Side-chain swaps in a minibinder for a SnoaL-like polyketide cyclase

The target is a SnoaL-like polyketide cyclase from Halobacteria, or possibly one domain of it.

Target sequence: MATEPQTAKAVVRRYTEEGYNEENPAVIEETVADDVVVHGLHGVDGSLHGSDAYLEWAGDLFRAMPDAEVETESLIAEGDMAAVHWTISGTQEGQLGELPATGESFTMRALAFFRIEDGEIVEKWYNPDELSMLQQLGLTD

Starting binder: MATLDEEILLEILGFIERMLDEHYRNFEESGVDPELLEAIAAQKTEEAEAMYDAYREWRERRES

Structure prediction before any mutation:
């Protein structure tokens, strides 16, 4: 059965709320295809391939920002695609890639596209407002 | 019938345009390292192009 818009919205909502907001890697693994491709991730040169690599990246994020929260501002879907506008907040309590632990907090906006097949995310395009985050963390001078 | 297509496209373009405007405004109003600002702007441009390409591919699949 081809992906329906409500199914695509449901996958993205579960991925966001149960996966990221509850910091539950099992949910991320269930919502993300084994051969997923993710574009635009902070600290990744080029695109990230495969659910194992993606779960490792997400685990690093959860350790660095255990209070991170993602609020969905809008979510639209048609066919096999979903588009989402998020507000993301957190505190940089641990090192993430080359970003040192500053103890500072941020709130930023992000846009993402998801391609969904058979109830799983097979491709994600992420576009966060990184400059705003870095400024709030004190990392831009 | 093309209205939903237009809504998705406008959301993409509007978000990116607003982010680029904010980046350049911040450059004028703060001591942001110019090389950092240029690197972020280049990364945002690449990400926007990838999202636009994804949108075009989705339209082609839908229209087939």
């Amino acid at each position: 059965m081809a992906t329906e818009p409500q199914t695509a919205k449901a996958v993205v909502r579960r991925y966001t709320e149960e996966g990221y907001n509850e910091e539950n890697p099992a949910v991320i693994e269930e919502t993300v295809a084994d051969d997923v491709v993710v574009h635009g991730l902070h600290g990744v040169d080029g695109s990230l391939h495969g659910s194992d690599a993606y779960l490792e990246w997400a685990g690093d994020l959860f350790r660095a920002m255990p209070d991170a929260e993602v609020e969905t501002e809008s979510l639209i879907a048609e066919g096999d695609m979903a588009a989402v506008h998020w507000t993301i907040s957190g505190t940089q309590e641990g090192q993430l890639g080359e970003l040192p632990a500053t103890g500072e907090s941020f709130t930023m906006r992000a846009l993402a596209f998801f391609r969904i097949e058979d109830g799983e995310i097979v491709e994600k395009w992420y576009n966060p407002d990184e400059l705003s985050m870095l400024q709030q963390l004190g990392l831009t001078d | 019938m093309a209205t939903l297509d237009e809504e998705i496209l406008l959301e993409i373009l509007g978000f990116i345009e607003r982010m680029l405007d904010e980046h350049y405004r911040n450059f004028e109003e703060s001591g942001v390292d110019p090389e950092l600002l240029e690197a972020i702007a280049a990364q945002k441009t690449e990400e926007a192009e990838a999202m636009y390409d994804a949108y075009r591919e989705w339209r082609e699949r839908r229209e087939s």

Every structure here, and every gain or loss, is a computational estimate rather than a measurement.

The first variant makes two swaps in the binder's second helix, Q43K and E47V. Q43 hydrogen-bonds to the target's E130, while E47 lies against target G40, close to that same acidic E130. The predicted effect is positive, and this becomes the working design. K43 meets the target loop at G40 and hydrogen-bonds to the backbone of L41, and V47 rests on N127. Relief of charge repulsion is a plausible reason, though neither swap is tested alone.

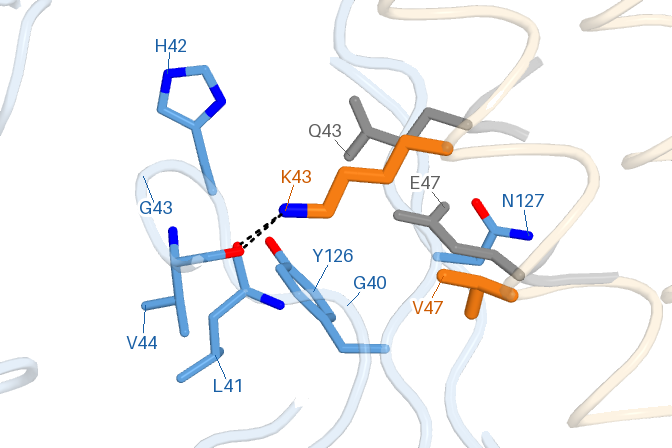
Q43K and E47V near target G40, L41 and N127, with old side chains gray, new ones orange and target residues blue. In every panel, a dashed line is a polar contact in that particular model; the text counts only contacts that most of the models share.

In the first helix, I8L and M19R change residues that touch target I76 and D129, respectively. The pair is predicted to destabilize the complex and is dropped. L8 still reaches I76 and R19 forms a salt bridge with D129, but binder I12 loses target F113. That lost packing may outweigh the new charge pair.

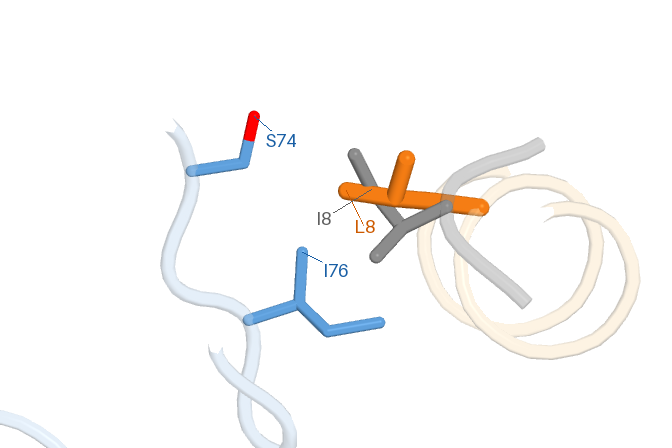
I8L beside target S74 and I76.

A54L enlarges a second-helix alanine that sits against target W125. Its predicted effect is negative, so alanine stays. Leucine touches target M81 and F113 as well as W125, yet extra contact brings no benefit, perhaps because the space is too tight for it.

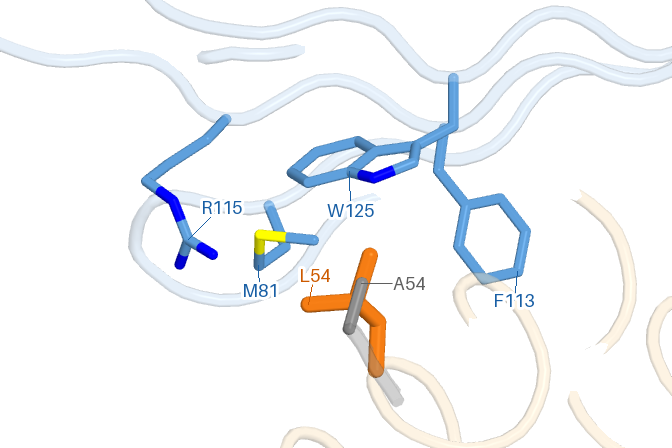
A54L among target M81, F113 and W125.

One turn away, M51Y replaces a methionine lying across the target's strands at L111, A112, F113, W125 and N127. The predicted effect is strongly negative, and M51 is retained. The variant cannot be placed reliably on the target. A rigid ring with a polar tip probably fits this largely hydrophobic patch less well than flexible methionine.

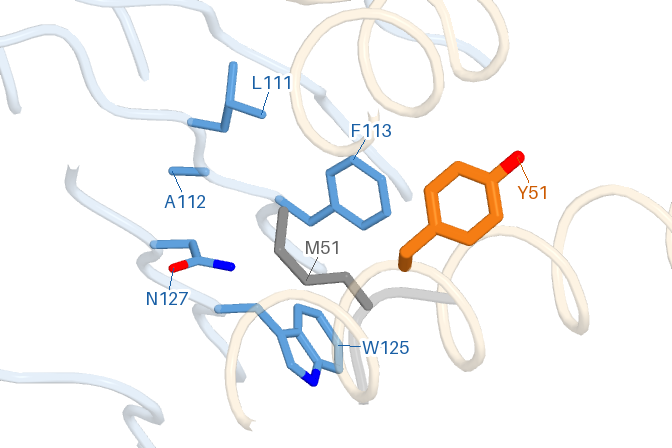
M51Y, overlaid on the earlier design's pose, near target L111, F113, W125 and N127.

I12H and R61H come next. I12 touches target L111 and F113, and R61, near the binder's end, forms a salt bridge with target D80. This variant is predicted to destabilize the complex and is set aside. H12 hydrogen-bonds to target S74 and keeps L111 but not F113, while H61 has no lasting contact. Either the lost packing or the lost salt bridge could be responsible.

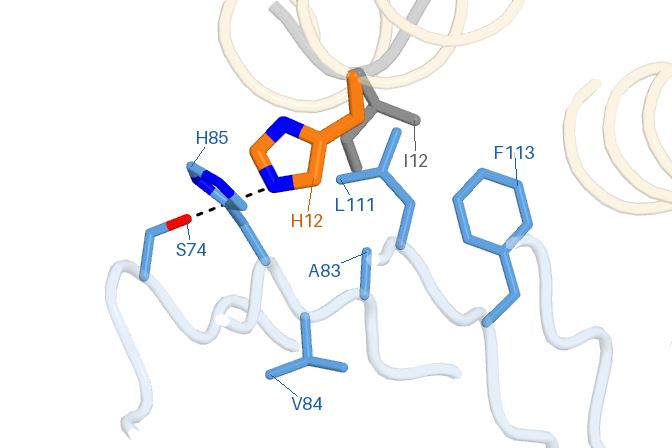
I12H near target S74, L111 and F113.

M51G and R61Q revisit the methionine on the target's strands and the arginine paired with D80. Together they are predicted to destabilize the complex greatly, and neither is kept. No dependable binding arrangement emerges. Glycine removes the packing side chain and tends to weaken helices, while glutamine lacks the charge for a salt bridge, so both may contribute.

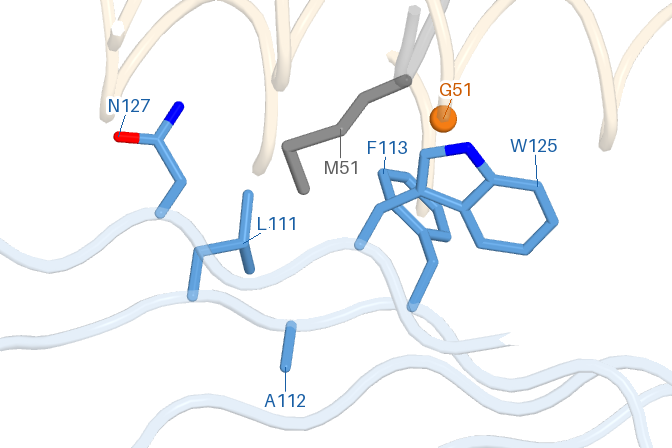
M51G facing target L111, F113, W125 and N127.

I16E and A54S alter a first-helix isoleucine that grazes target L111 and N127, and the alanine against W125. The predicted effect is sharply negative, leaving the working design unchanged. The binder's position becomes uncertain. Both swaps put polar groups beside hydrophobic surface, where shedding water is likely to be costly.

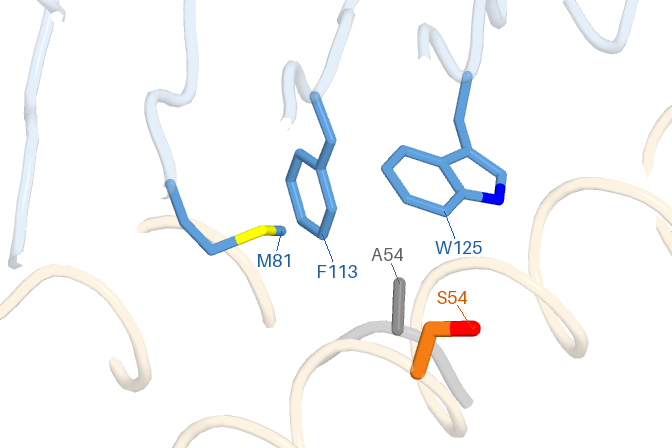
A54S near target M81, F113 and W125.

F15R and W58L replace an aromatic residue on each helix. F15 lies against target R109 and L111, and W58 against E78 and M81, with a hydrogen bond to the E78 backbone. A large destabilization is predicted, and both are discarded. Again the complex has no trustworthy geometry. Arginine might be repelled by R109, and leucine's side chain cannot supply tryptophan's hydrogen bond.

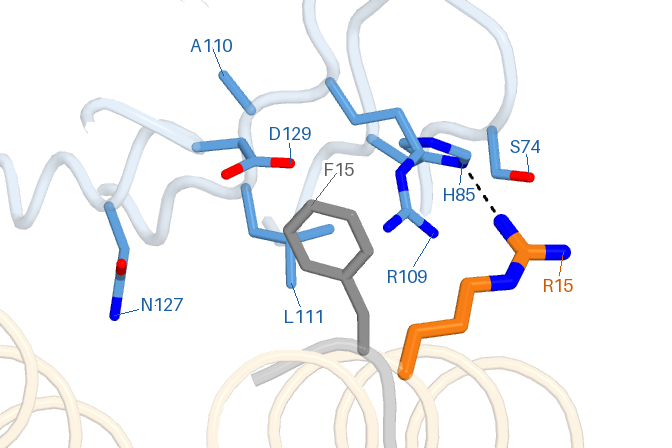
F15R near target H85, R109 and L111.

F15M changes the same phenylalanine, alongside K44S. K44 forms a salt bridge with target E130 and hydrogen-bonds to N127 and the backbone of P128. The pair is predicted to stabilize the complex and joins the working design. M15 touches target H85 and L111, and S44 hydrogen-bonds to N127 through both side chain and backbone. Binder L9, I12 and L13 also gain hydrophobic contacts, suggesting that the smaller residues let the first helix settle against the strands.

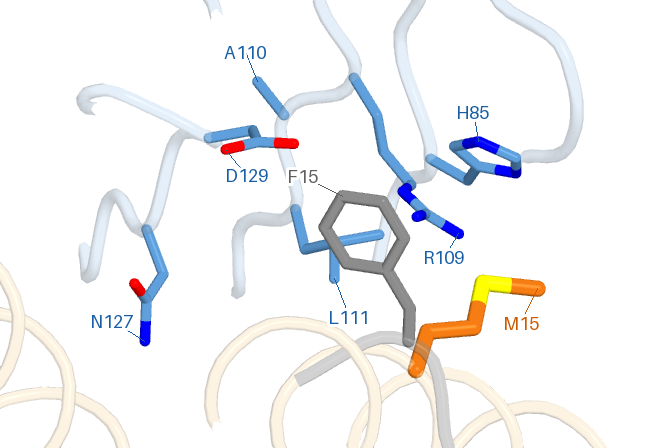
F15M near target H85, R109 and L111.

M51F puts a phenyl ring in place of the methionine, which now touches target A112, F113 and W125. The predicted effect is negative, so methionine remains. F51 reaches M81, F113 and W125, but binder L9 and I12 lose hydrophobic contacts. The ring may displace the neighboring helix, which would suggest that tyrosine's hydroxyl is only part of its difficulty here.

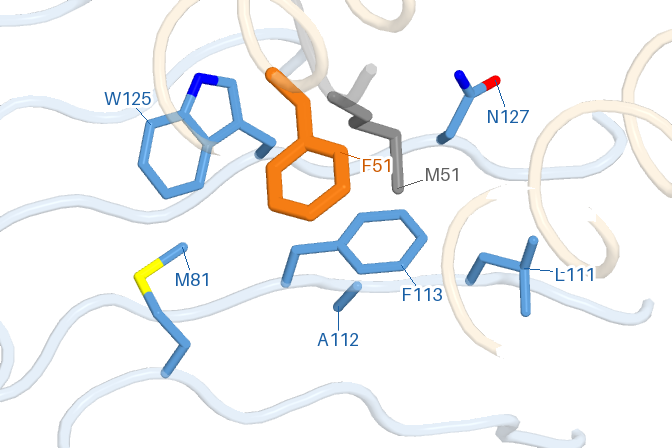
M51F among target M81, F113 and W125.

A50I and W58Y change an alanine that just brushes target W125 and the tryptophan at E78 and M81. They are predicted to destabilize the complex and are not adopted. I50 meets target H39 and W125, and Y58 preserves tryptophan's contacts. Binder D33 loses its backbone hydrogen bond to target T140, but the local contacts offer no clear explanation.

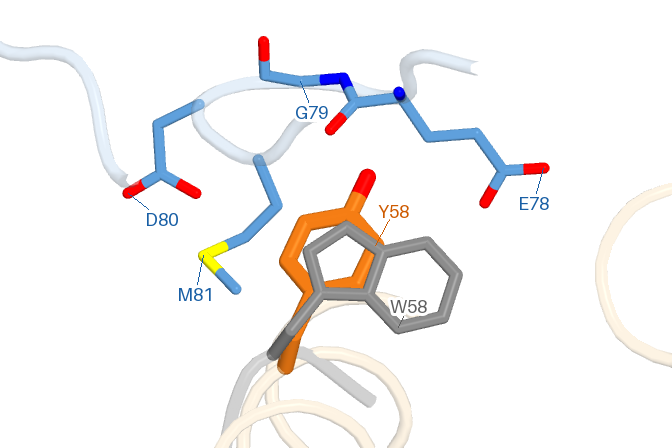
W58Y beside target E78 and M81.

D33Y sits in the loop between the binder's helices, at that backbone bond to T140, and comes with V47Q, whose valine rests on target N127. Here the predicted effect is strongly negative, and the working design stands. Q47 adds contacts with target H39, G40 and the Y126 backbone, while Y33 makes no consistent contact. Losing the loop's attachment may matter, though glutamine could share the cost.

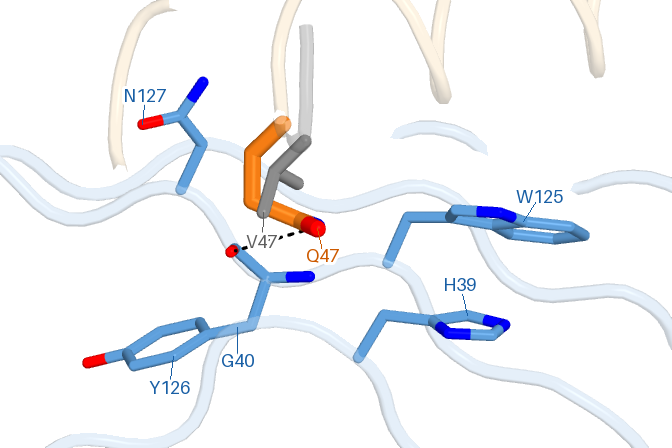
V47Q near target H39, G40, Y126 and N127.

W58K alone replaces the tryptophan against target E78 and M81. It is predicted to destabilize the complex severely and is abandoned. No reliable placement is found, despite the acidic neighbors available to lysine. A broad ring probably matters more here than complementary charge.

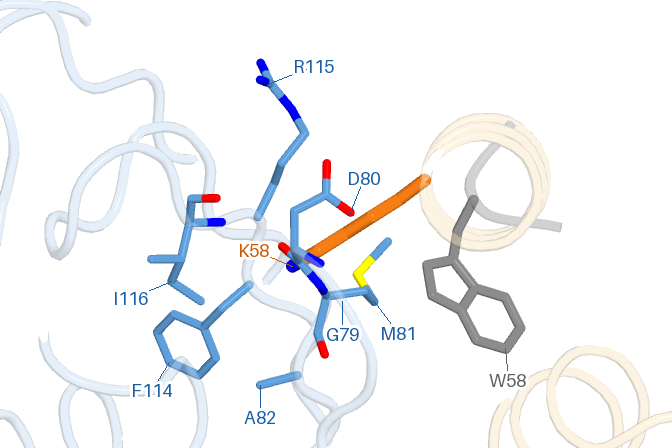
W58K, overlaid on the earlier design's pose, near target D80, M81 and R115.

M19D changes a first-helix methionine touching target P128 and D129. The predicted effect is positive, and the swap is carried forward. D19 forms a salt bridge with target R109, while binder M15 gains contact with R109 and H23 with target S132. These gains apparently outweigh placing one aspartate close to another, the target's D129.

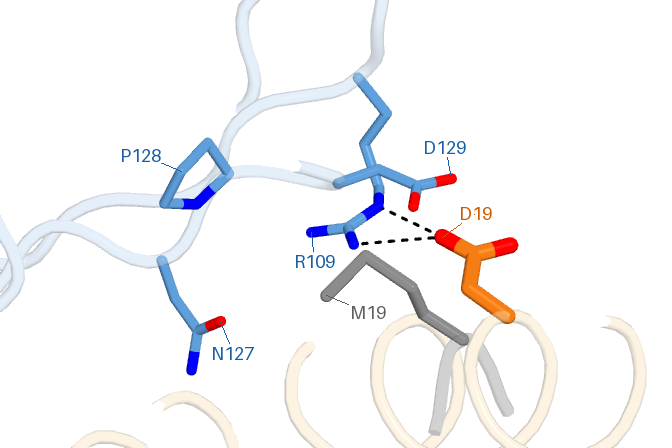
M19D near target R109, P128 and D129.

D19I and S44A replace that salt-bridging aspartate and the serine bonded to target N127. The variant is predicted to destabilize the complex greatly, so D19 and S44 stay. I19 touches D129 without pairing with R109, and A44 keeps only the backbone hydrogen bond. The missing polar interactions are the likely cause, although their shares cannot be separated.

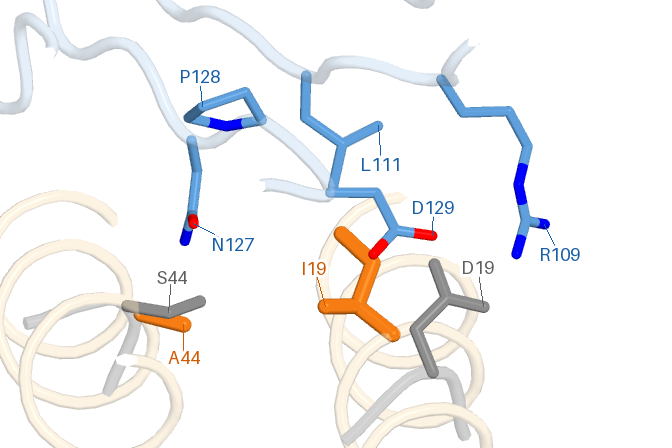
D19I and S44A near target R109, N127 and D129.

H23Y and I40T flank target L131, one from each helix. Both original residues touch it, and H23 also contacts S132 and hydrogen-bonds to D129. The predicted effect is negative, and neither is taken up. Y23 keeps the D129 bond and adds one to the S132 backbone, but T40 only skims L131, and binder M15 loses R109. Looser packing may be the cost.

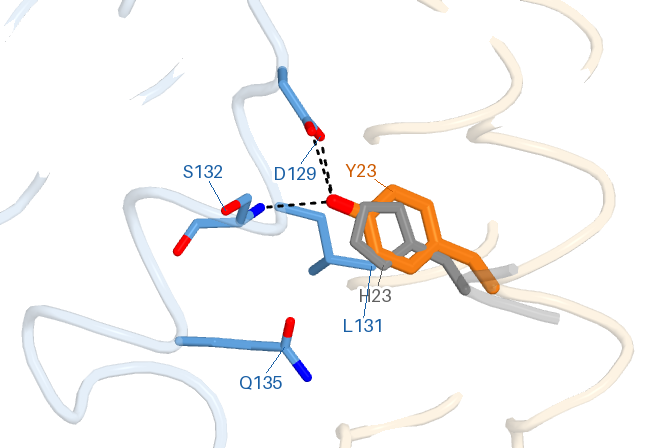
H23Y near target D129, L131 and S132.

I16N and V32D change the isoleucine against target L111 and N127 and a loop valine against target L131, Q135 and T140. A large destabilization is predicted, and both originals remain. N16 hydrogen-bonds to N127, and D32 to Q135 and T140, but each loses its leucine partner. The new bonds probably fail to repay that hydrophobic contact.

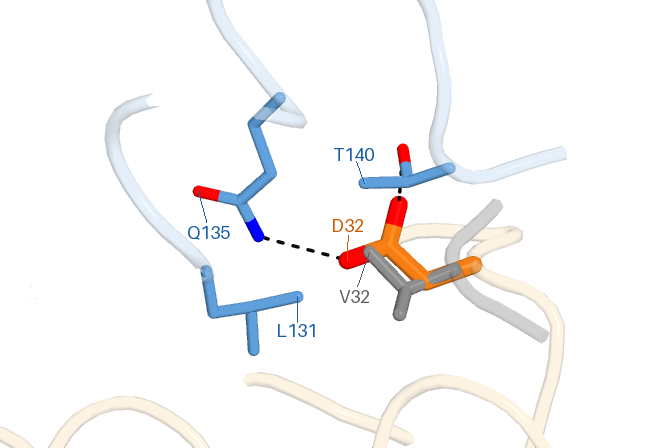
V32D near target L131, Q135 and T140.

I12V shortens the isoleucine on target L111 and F113, while V32L lengthens the same loop valine. The predicted effect is negative, and the pair is left out. V12 no longer reaches F113, and L32 loses Q135, suggesting that shape matters even among hydrophobic residues.

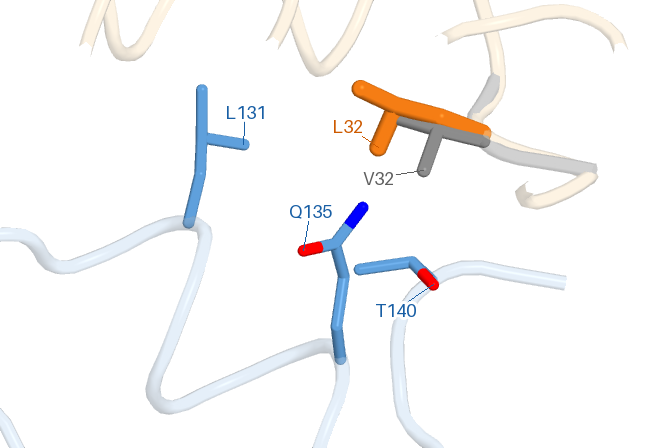
V32L near target L131, Q135 and T140.

The best design overall carries F15M, M19D, Q43K, K44S and E47V. It is predicted to form a much more stable complex than the starting binder, and its interface is modelled with confidence.

Final binder: MATLDEEILLEILGMIERDLDEHYRNFEESGVDPELLEAIAAKSTEVAEAMYDAYREWRERRES

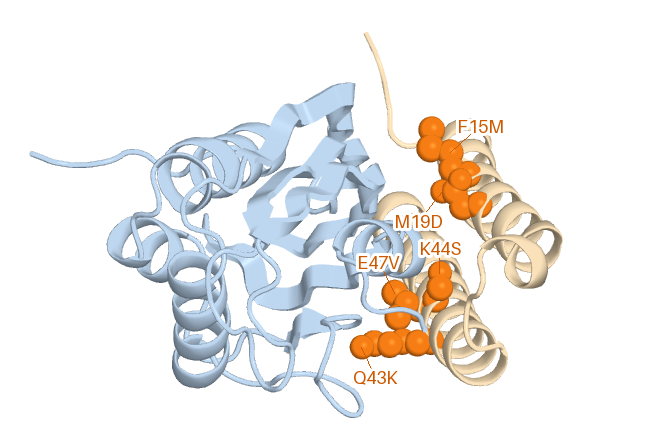
The final complex, with the target pale blue, the binder pale orange and the changed side chains as orange spheres.

The predictions favor closely fitted hydrophobic side chains over the target's strands at L111, F113 and W125: binder I12, M15, I16, M51 and a small A54. W58 supplies a broad ring at target E78 and M81, while V32 and I40 cover target L131. Single swaps give the clearest support for M51, A54, W58 and D19, and the other preferences rest on paired changes.

Around this packing, the predictions favor an acid at binder position 19 for target R109, a small hydrogen-bonding residue at 44 and valine at 47 for N127, and lysine at 43 beside the G40 and L41 loop. Binder R61 pairs with target D80, and the D33 backbone with T140. The changes to avoid, by these estimates, are aromatic rings at 51, extra bulk at 54, loss of the ring at 58, and polar replacements at 12, 16 or 32 that trade hydrophobic packing for hydrogen bonds.